A histidine on a helix of tetratricopeptide repeat protein 30 sits between a hydrophobic patch and a run of polar side chains. A nanobody is modelled against this surface, which also includes several acidic residues.

Target sequence: MTAIKDGEYTATIYKLIKDGQYVEAIHILNSQLQKHTKSRAALSLLGYCYYHIQDFTNSAECYEQLTQLHPEVEEYKVYYAQSLYKAGAYPEATKASFVLDNPSSHIKVRRVPSAALKI

Starting nanobody: DVQLVESGGGLVHPGGSLRLSCAASGRTSSLRAMGWFRQAPGKDREFVAAIIRRYGFTYYADSVQGRFTISRDNDKNSVYLQMNSLKPEDTAVYYCAAKKRLLTLVDPEFYDYWGRGTQVTVSS

A model of the two together, with the target as the first chain:
């Protein structure tokens, strides 16, 4: 993997995602999380990438942490519950779904990262 | 219900090499990542390297990048740390660790299982 300069990670990750290279994006995003363990951007993108390759258990872990770090953001609670449901963790999904009113199928589109990556 | 056993530590001169091994046994199917930490006297336990079991991705502390290599065997129950170009500051007790959840590879609080450690001493 070629070294990526500081400040170029966002563009590189979005390019990988756009090109469907989710596994490589996951590799880079995990690397970013080692340096910035509570990064909203890295966690949001990582959860999205895991969801897209159907690794719903790891997707749920990303959104769980986001709900703990940002309890005011209802979208993370929705993504967490949907990831748990897709993972087959139904008791956990039920507990997480007290704020859910939507089925799982639309969450992929709505979870494309926004706020943390506007910079 | 998971046991980790390290081996391969010892005394070596600066510039030398060592290879550490860690064998995991028991209910290992729940493990998502395995890694190495080290602790020098009077210091906090610090991250050295980790490998994500499912994807094989490897991550290193900056202080060891390019000198140390973490790897795994085919059944994913053993991990290895090849340590090259060793320096006196690498002297520490090295601990194998494993975790059931994937996130936060560098923080020892998120590792569920630990070995007893193996001493590495780099000295003239």
């Amino acid at each position: 993997m070629t070294a990526i300069k500081d400040g170029e990670y966002t563009a590189t990750i979005y390019k990988l995602i756009k090109d469907g290279q989710y596994v490589e994006a996951i590799h880079i995003l995990n690397s970013q999380l080692q340096k910035h363990t509570k990064s909203r951007a890295a966690l949001s993108l990582l959860g999205y990438c895991y969801y897209h390759i159907q690794d719903f258990t790891n997707s749920a872990e990303c959104y769980e942490q986001l709900t703990q770090l940002h309890p005011e953001v209802e979208e993370y609670k929705v993504y967490y519950a949907q990831s748990l449901y897709k993972a087959g963790a139904y008791p956990e999904a039920t507990k997480a779904s007290f704020v859910l009113d939507n089925p799982s199928s639309h969450i992929k589109v709505r979870r494309v990262p926004s706020a943390a990556l506007k910079i | 219900d998971v046991q980790l056993v390290e081996s391969g530590g010892g005394l070596v001169h600066p510039g030398g090499s060592l290879r550490l091994s860690c064998a995991a046994s028991g209910r290992t199917s729940s493990l998502r990542a395995m890694g190495w930490f080290r602790q020098a006297p009077g210091k906090d336990r610090e991250f050295v390297a980790a490998i994500i079991r499912r994807y094989g991705f490897t991550y290193y502390a900056d202080s060891v990048q390019g000198r140390f290599t973490i790897s795994r065997d085919n059944d994913k129950n053993s991990v290895y740390l090849q340590m090259n170009s060793l320096k006196p500051e690498d002297t520490a007790v090295y601990y194998c660790a494993a975790k059931k959840r994937l996130l936060t590879l560098v923080d020892p609080e998120f590792y569920d299982y630990w070995g007893r450690g193996t001493q590495v001493t780099v000295s003239s």

Numbering runs sequentially along each chain, without an antibody scheme. The binder's CDR2 covers the histidine, target H27, and reaches target D55, while CDR3 spans target Q34, E61 and E64. All structures and outcomes here are computed, not measured. Each design is compared with the baseline, the best design so far, and substitutions always refer to the binder.

## Design 1: Both tyrosines of CDR2

Y55N+Y59T+R101P+T104K is expected to lower affinity sharply. In the baseline, binder Y55 hydrogen-bonds to target D55 and rests on Y50 and I53, binder Y59 covers target H27, N30 and S31, and binder R101 pairs with target E64. The variant has no reliable placement, plausibly because two rings and a salt bridge go at once.

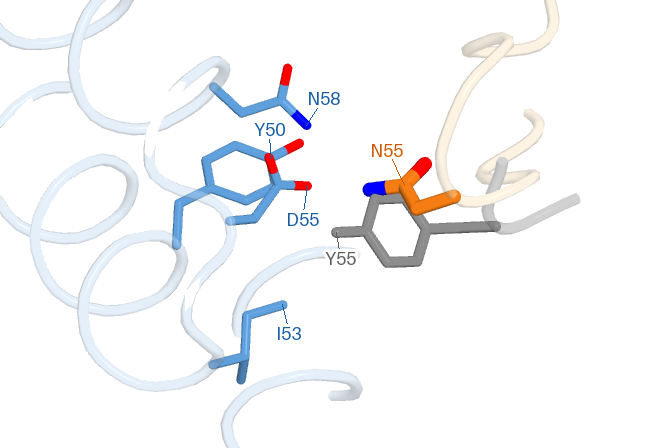
Y55N near target Y50, I53 and D55, with the old side chain gray, the new one orange and target residues blue. Each close-up shows one of several predicted models, with close polar atoms joined by dashes; the description keeps to bonds found in a majority of the models.

## Design 2: The CDR3 leucines

In this model, I52S+Y59H+L102M+L103P leaves the binder much worse at binding, with no dependable pose. Binder L102 ordinarily meets target Y50 and N58, and binder L103 meets target E61 and C62. Proline may distort this stretch, though its effect is not isolated.

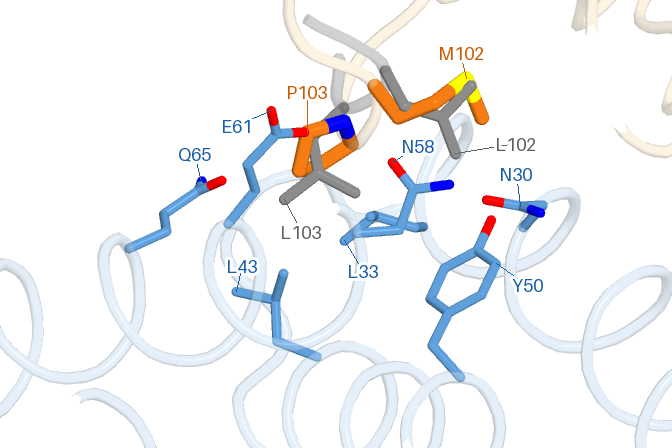
L103P and L102M beside target Y50, N58 and E61.

## Design 3: Charged side chains

Against the target, I52V+R54F+R101K+V106D is predicted to perform far worse than the baseline. Phenylalanine cannot reproduce binder R54's salt bridge to target D55, and aspartate puts charge against target Q34. Either could contribute, but the pose is too uncertain to tell.

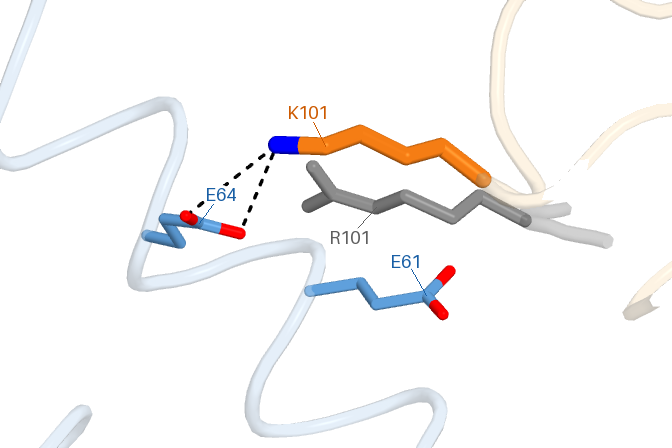
R101K near target E61 and E64.

## Design 4: Exchanging aromatic and aliphatic groups

The verdict on F57L+V106Y is tighter predicted binding, and it becomes the baseline. Binder L57 touches the same target V23, I26 and H27 as phenylalanine, while binder Y106 stays against target Q34 but loses the backbone hydrogen bond. Binder Y55 gains packing with target V23 and D55, and binder T58 a backbone hydrogen bond to target H27. CDR2 may therefore sit more snugly.

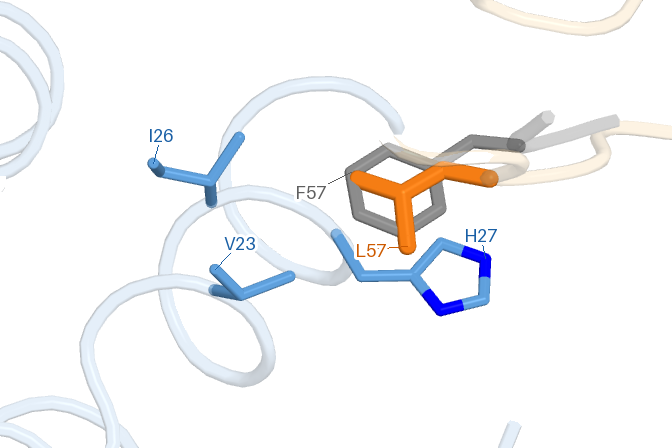
F57L against target V23, I26 and H27.

## Design 5: Positions 54 and 57

R54K+L57F is expected to lower affinity. Binder K54 keeps the salt bridge to target D55 but lacks arginine's packing there. Phenylalanine meets the usual patch, yet the contacts just gained by binder Y55 and T58 disappear, suggesting a less favorable seating of the loop.

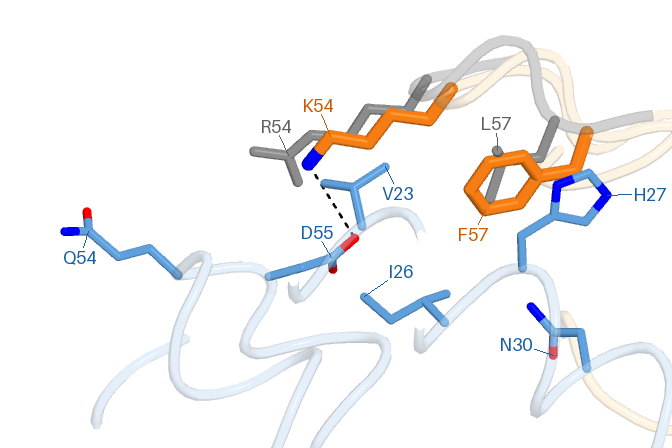
L57F and R54K with target V23, I26, H27 and D55.

## Design 6: Polar groups in CDR3

In the model, L103R+L105H appears to weaken binding greatly, leaving no settled pose. Binder L105 has no steady contact in this baseline, whereas binder L103 nestles among target L43, E61, C62 and Q65. That partly nonpolar recess may suit arginine poorly despite the nearby acid.

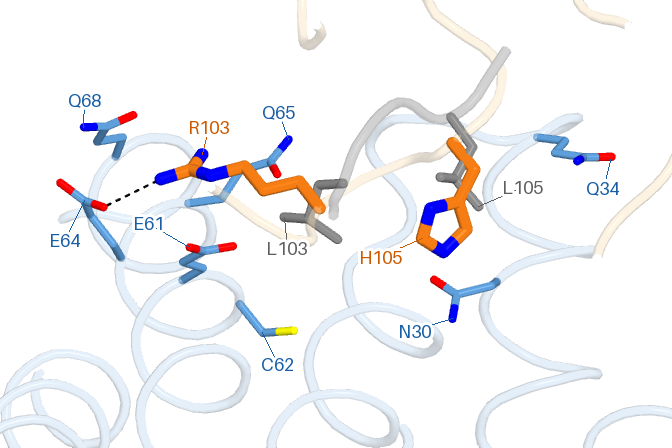
L103R and L105H near target Q34, E61, C62 and Q65.

## Design 7: Positions 57 and 104

L57F+T104L is predicted to fare far worse than the baseline. Binder L104 reaches target T37, where threonine had no lasting partner, and binder F57 keeps leucine's partners. Binder Y55 loses target V23, but these small changes do not explain so large a drop.

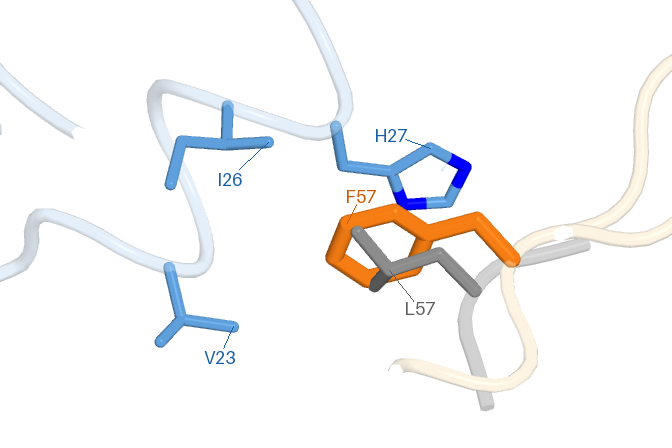
L57F beside target V23, I26 and H27.

## Design 8: Relocating tyrosine

For R32Y+L102T+L105Y+Y106N, the prediction is weaker binding. Binder Y32, in CDR1, hydrogen-bonds to target Y50, and binder Y105 spreads over target N30, S31 and Q34. Binder N106 still touches target Q34, while binder T102 gives up target Y50 and N58 to lean on E61. The new contacts bring no net benefit, for no clear reason.

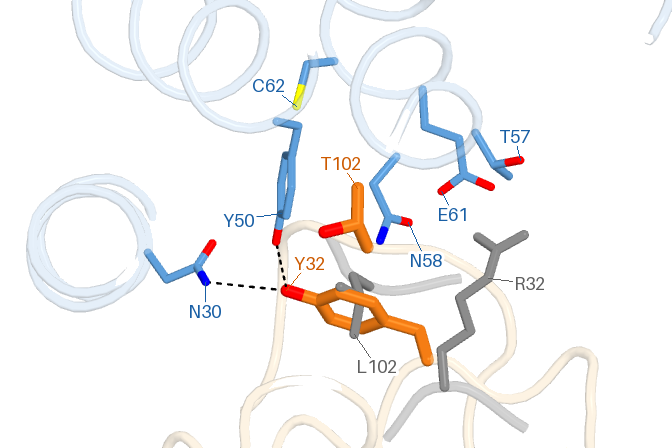
L102T and R32Y among target Y50, N58 and E61.

## Design 9: The partners of an aspartate

R54Q+Y55F is expected to reduce affinity severely, and the binder finds no convincing position. Glutamine lacks the charge, and phenylalanine the hydroxyl, that engage target D55. This suggests that the aspartate needs polar partners, without showing which matters more.

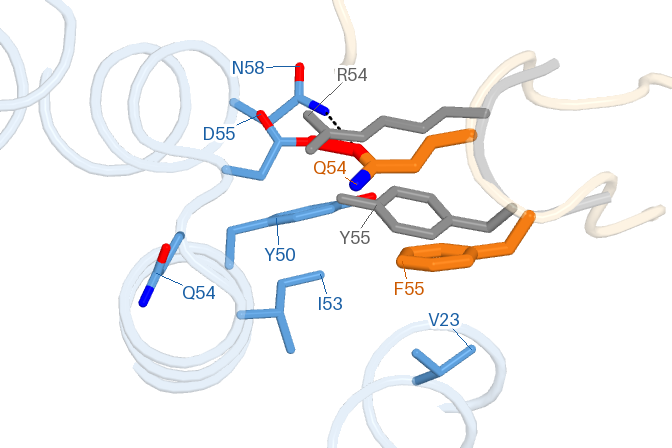
Y55F and R54Q around target Y50, I53 and D55.

## Design 10: Lysine and tyrosine

As modelled, R32K+L57Y makes the binder far poorer at binding, with its placement unresolved. Binder R32 only grazes target T57 and N58. Tyrosine at binder position 57 would bring a hydroxyl toward target V23 and I26, a possible mismatch with nonpolar surface.

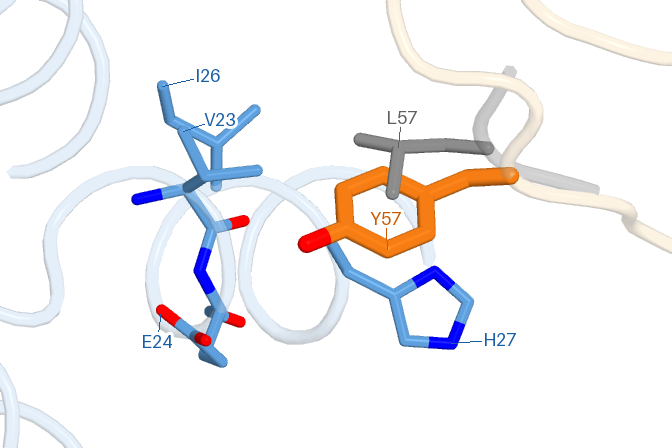
L57Y near target V23, I26 and H27.

## Design 11: Neighbors in CDR2

L57E+T58Y is predicted to fall far below the baseline, without a trustworthy pose. Burying glutamate against target V23 and I26 would be costly. Binder T58 bonds to target H27 through backbone, which added bulk might also displace.

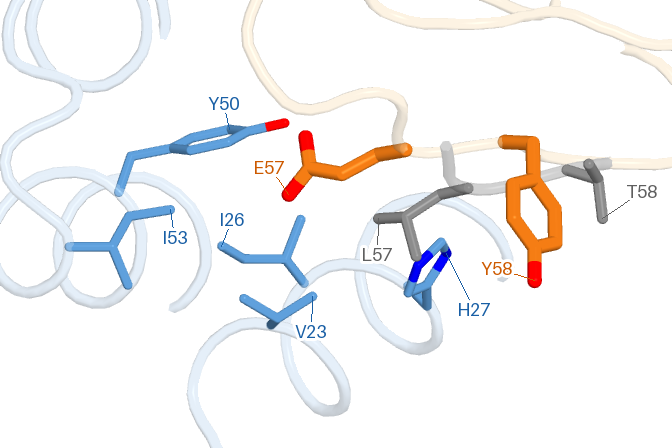
L57E and T58Y near target V23, I26 and H27.

## Design 12: A hydroxyl and a leucine

The outlook for Y59F+L103G is much weaker predicted binding and an uncertain pose. Phenylalanine lacks the hydroxyl of binder Y59, which hydrogen-bonds to target N30 and the H27 backbone. Glycine would vacate the recess by target C62. Both losses may matter.

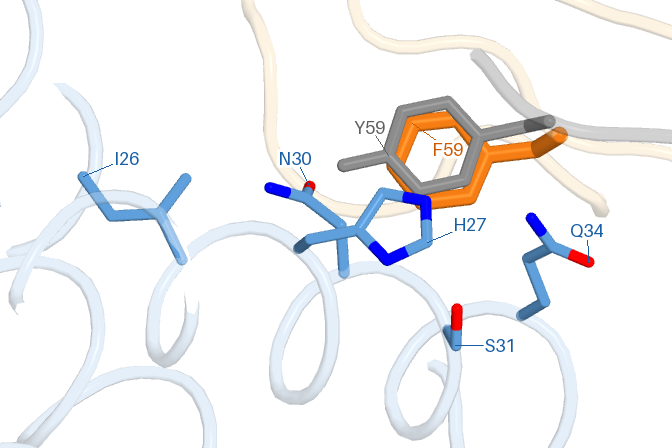
Y59F beside target H27, N30 and S31.

## Design 13: Across three loops

R32K+Y59S+R101P+L102Y is expected to lower affinity steeply, and no reliable complex emerges. Serine cannot cover the helix as binder Y59 does, and proline forfeits binder R101's salt bridges to target E61 and E64. These likely costs obscure the other substitutions' effects.

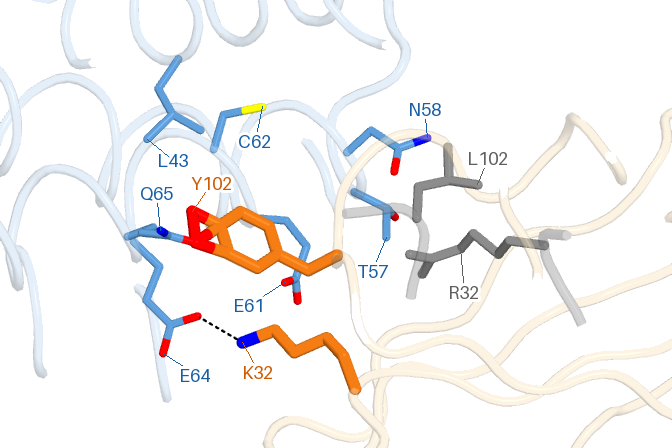
L102Y and R32K near target N58, E61 and E64.

## Design 14: Charge in CDR3

In this model, R101Q+P108E leaves binding far weaker and the pose undetermined. Binder P108 has no steady contact, though it may shape the loop. Removing the cation facing target E61 and E64 while adding an acid probably spoils charge complementarity.

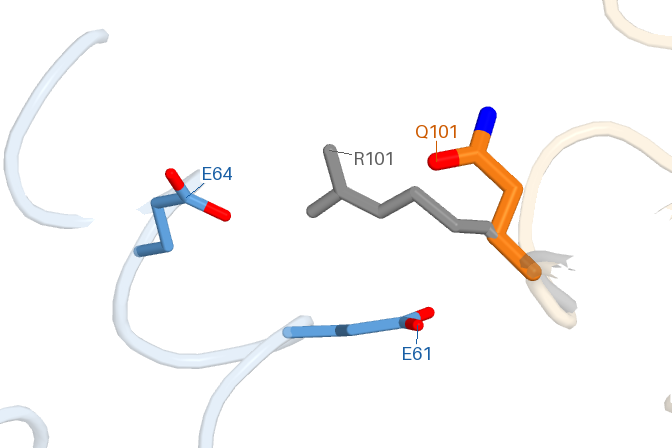
R101Q near target E61 and E64, with the variant laid onto the earlier design's pose.

## Design 15: Lysines, phenylalanine and glycine

Against the target, R32K+R54K+L57F+L102G is predicted to outperform the baseline, and replaces it. Binder K32 hydrogen-bonds to target N58 and forms a salt bridge with E61. Binder G102 sheds leucine's packing but keeps the backbone bond to target E61. Binder L103 gains target L33 and a backbone bond to Q34, which binder L105 now touches.

Binder K54 retains its salt bridge and F57 its patch, although binder Y55 and Y59 lose some contacts. Since R54K+L57F alone is unfavorable in Design 5, the gain appears to require R32K, L102G or both. Glycine may make room for lysine.

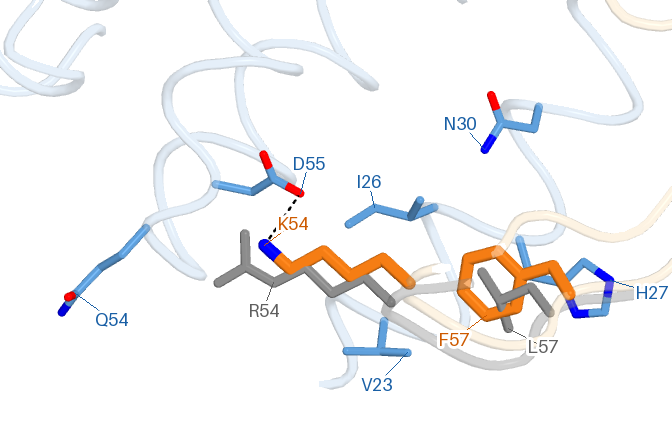
L57F and R54K with target V23, I26, H27 and D55.

## Design 16: Positions 104 and 105

The verdict on T104L+L105F is stronger predicted binding, and both substitutions are kept. Where threonine only brushed target Q34, binder L104 lies against target L33 and T37. Binder F105 preserves the packing and backbone bond to target Q34. Binder Y55 trades target Y50 for V23, and binder Y59 regains its bond to target N30. T104L also appears in the unfavorable Design 7, so its value may depend on its surroundings.

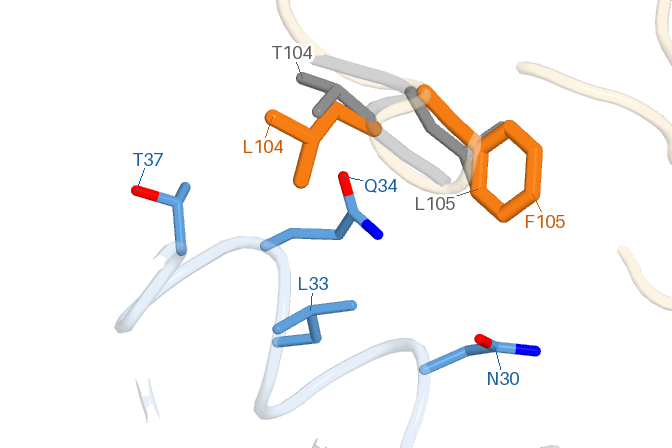
L105F and T104L beside target L33, Q34 and T37.

## What the predictions favor

Design 16 is the best overall, with a confidently modelled interface and far better predicted binding than the start. It carries R32K+R54K+L102G+T104L+L105F+V106Y, with position 57 back at phenylalanine.

Final nanobody: DVQLVESGGGLVHPGGSLRLSCAASGRTSSLKAMGWFRQAPGKDREFVAAIIRKYGFTYYADSVQGRFTISRDNDKNSVYLQMNSLKPEDTAVYYCAAKKRGLLFYDPEFYDYWGRGTQVTVSS

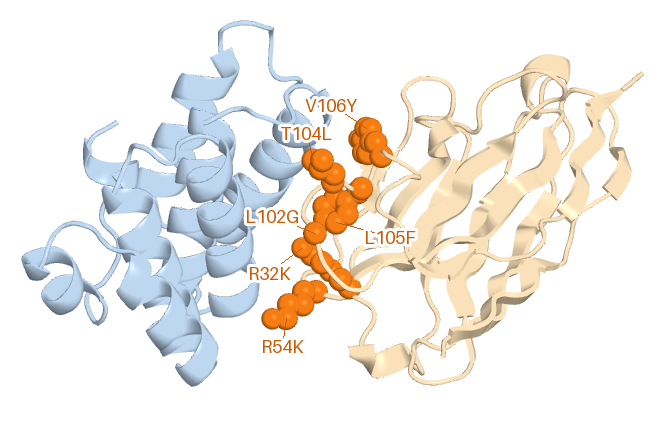
The whole final complex, with the target pale blue, the binder pale orange and side chains that differ from the start as orange spheres.

The predictions favor cations at binder positions 32 and 101, facing target E61 and E64, and at 54, facing target D55. Tyrosines at binder 55 and 59 supply both packing and hydrogen bonds, while binder 57 takes leucine or phenylalanine, depending on context, against target V23 and I26. In CDR3, the favored combination is glycine at 102, leucines at 103 and 104 against target L33, and aromatics at 105 and 106 over target Q34, secured by backbone hydrogen bonds.

Although no substitution is tested singly, the models argue against neutralizing the cations, replacing the CDR2 tyrosines, putting polar groups at binder 57, or exchanging binder L103 for proline, glycine or arginine.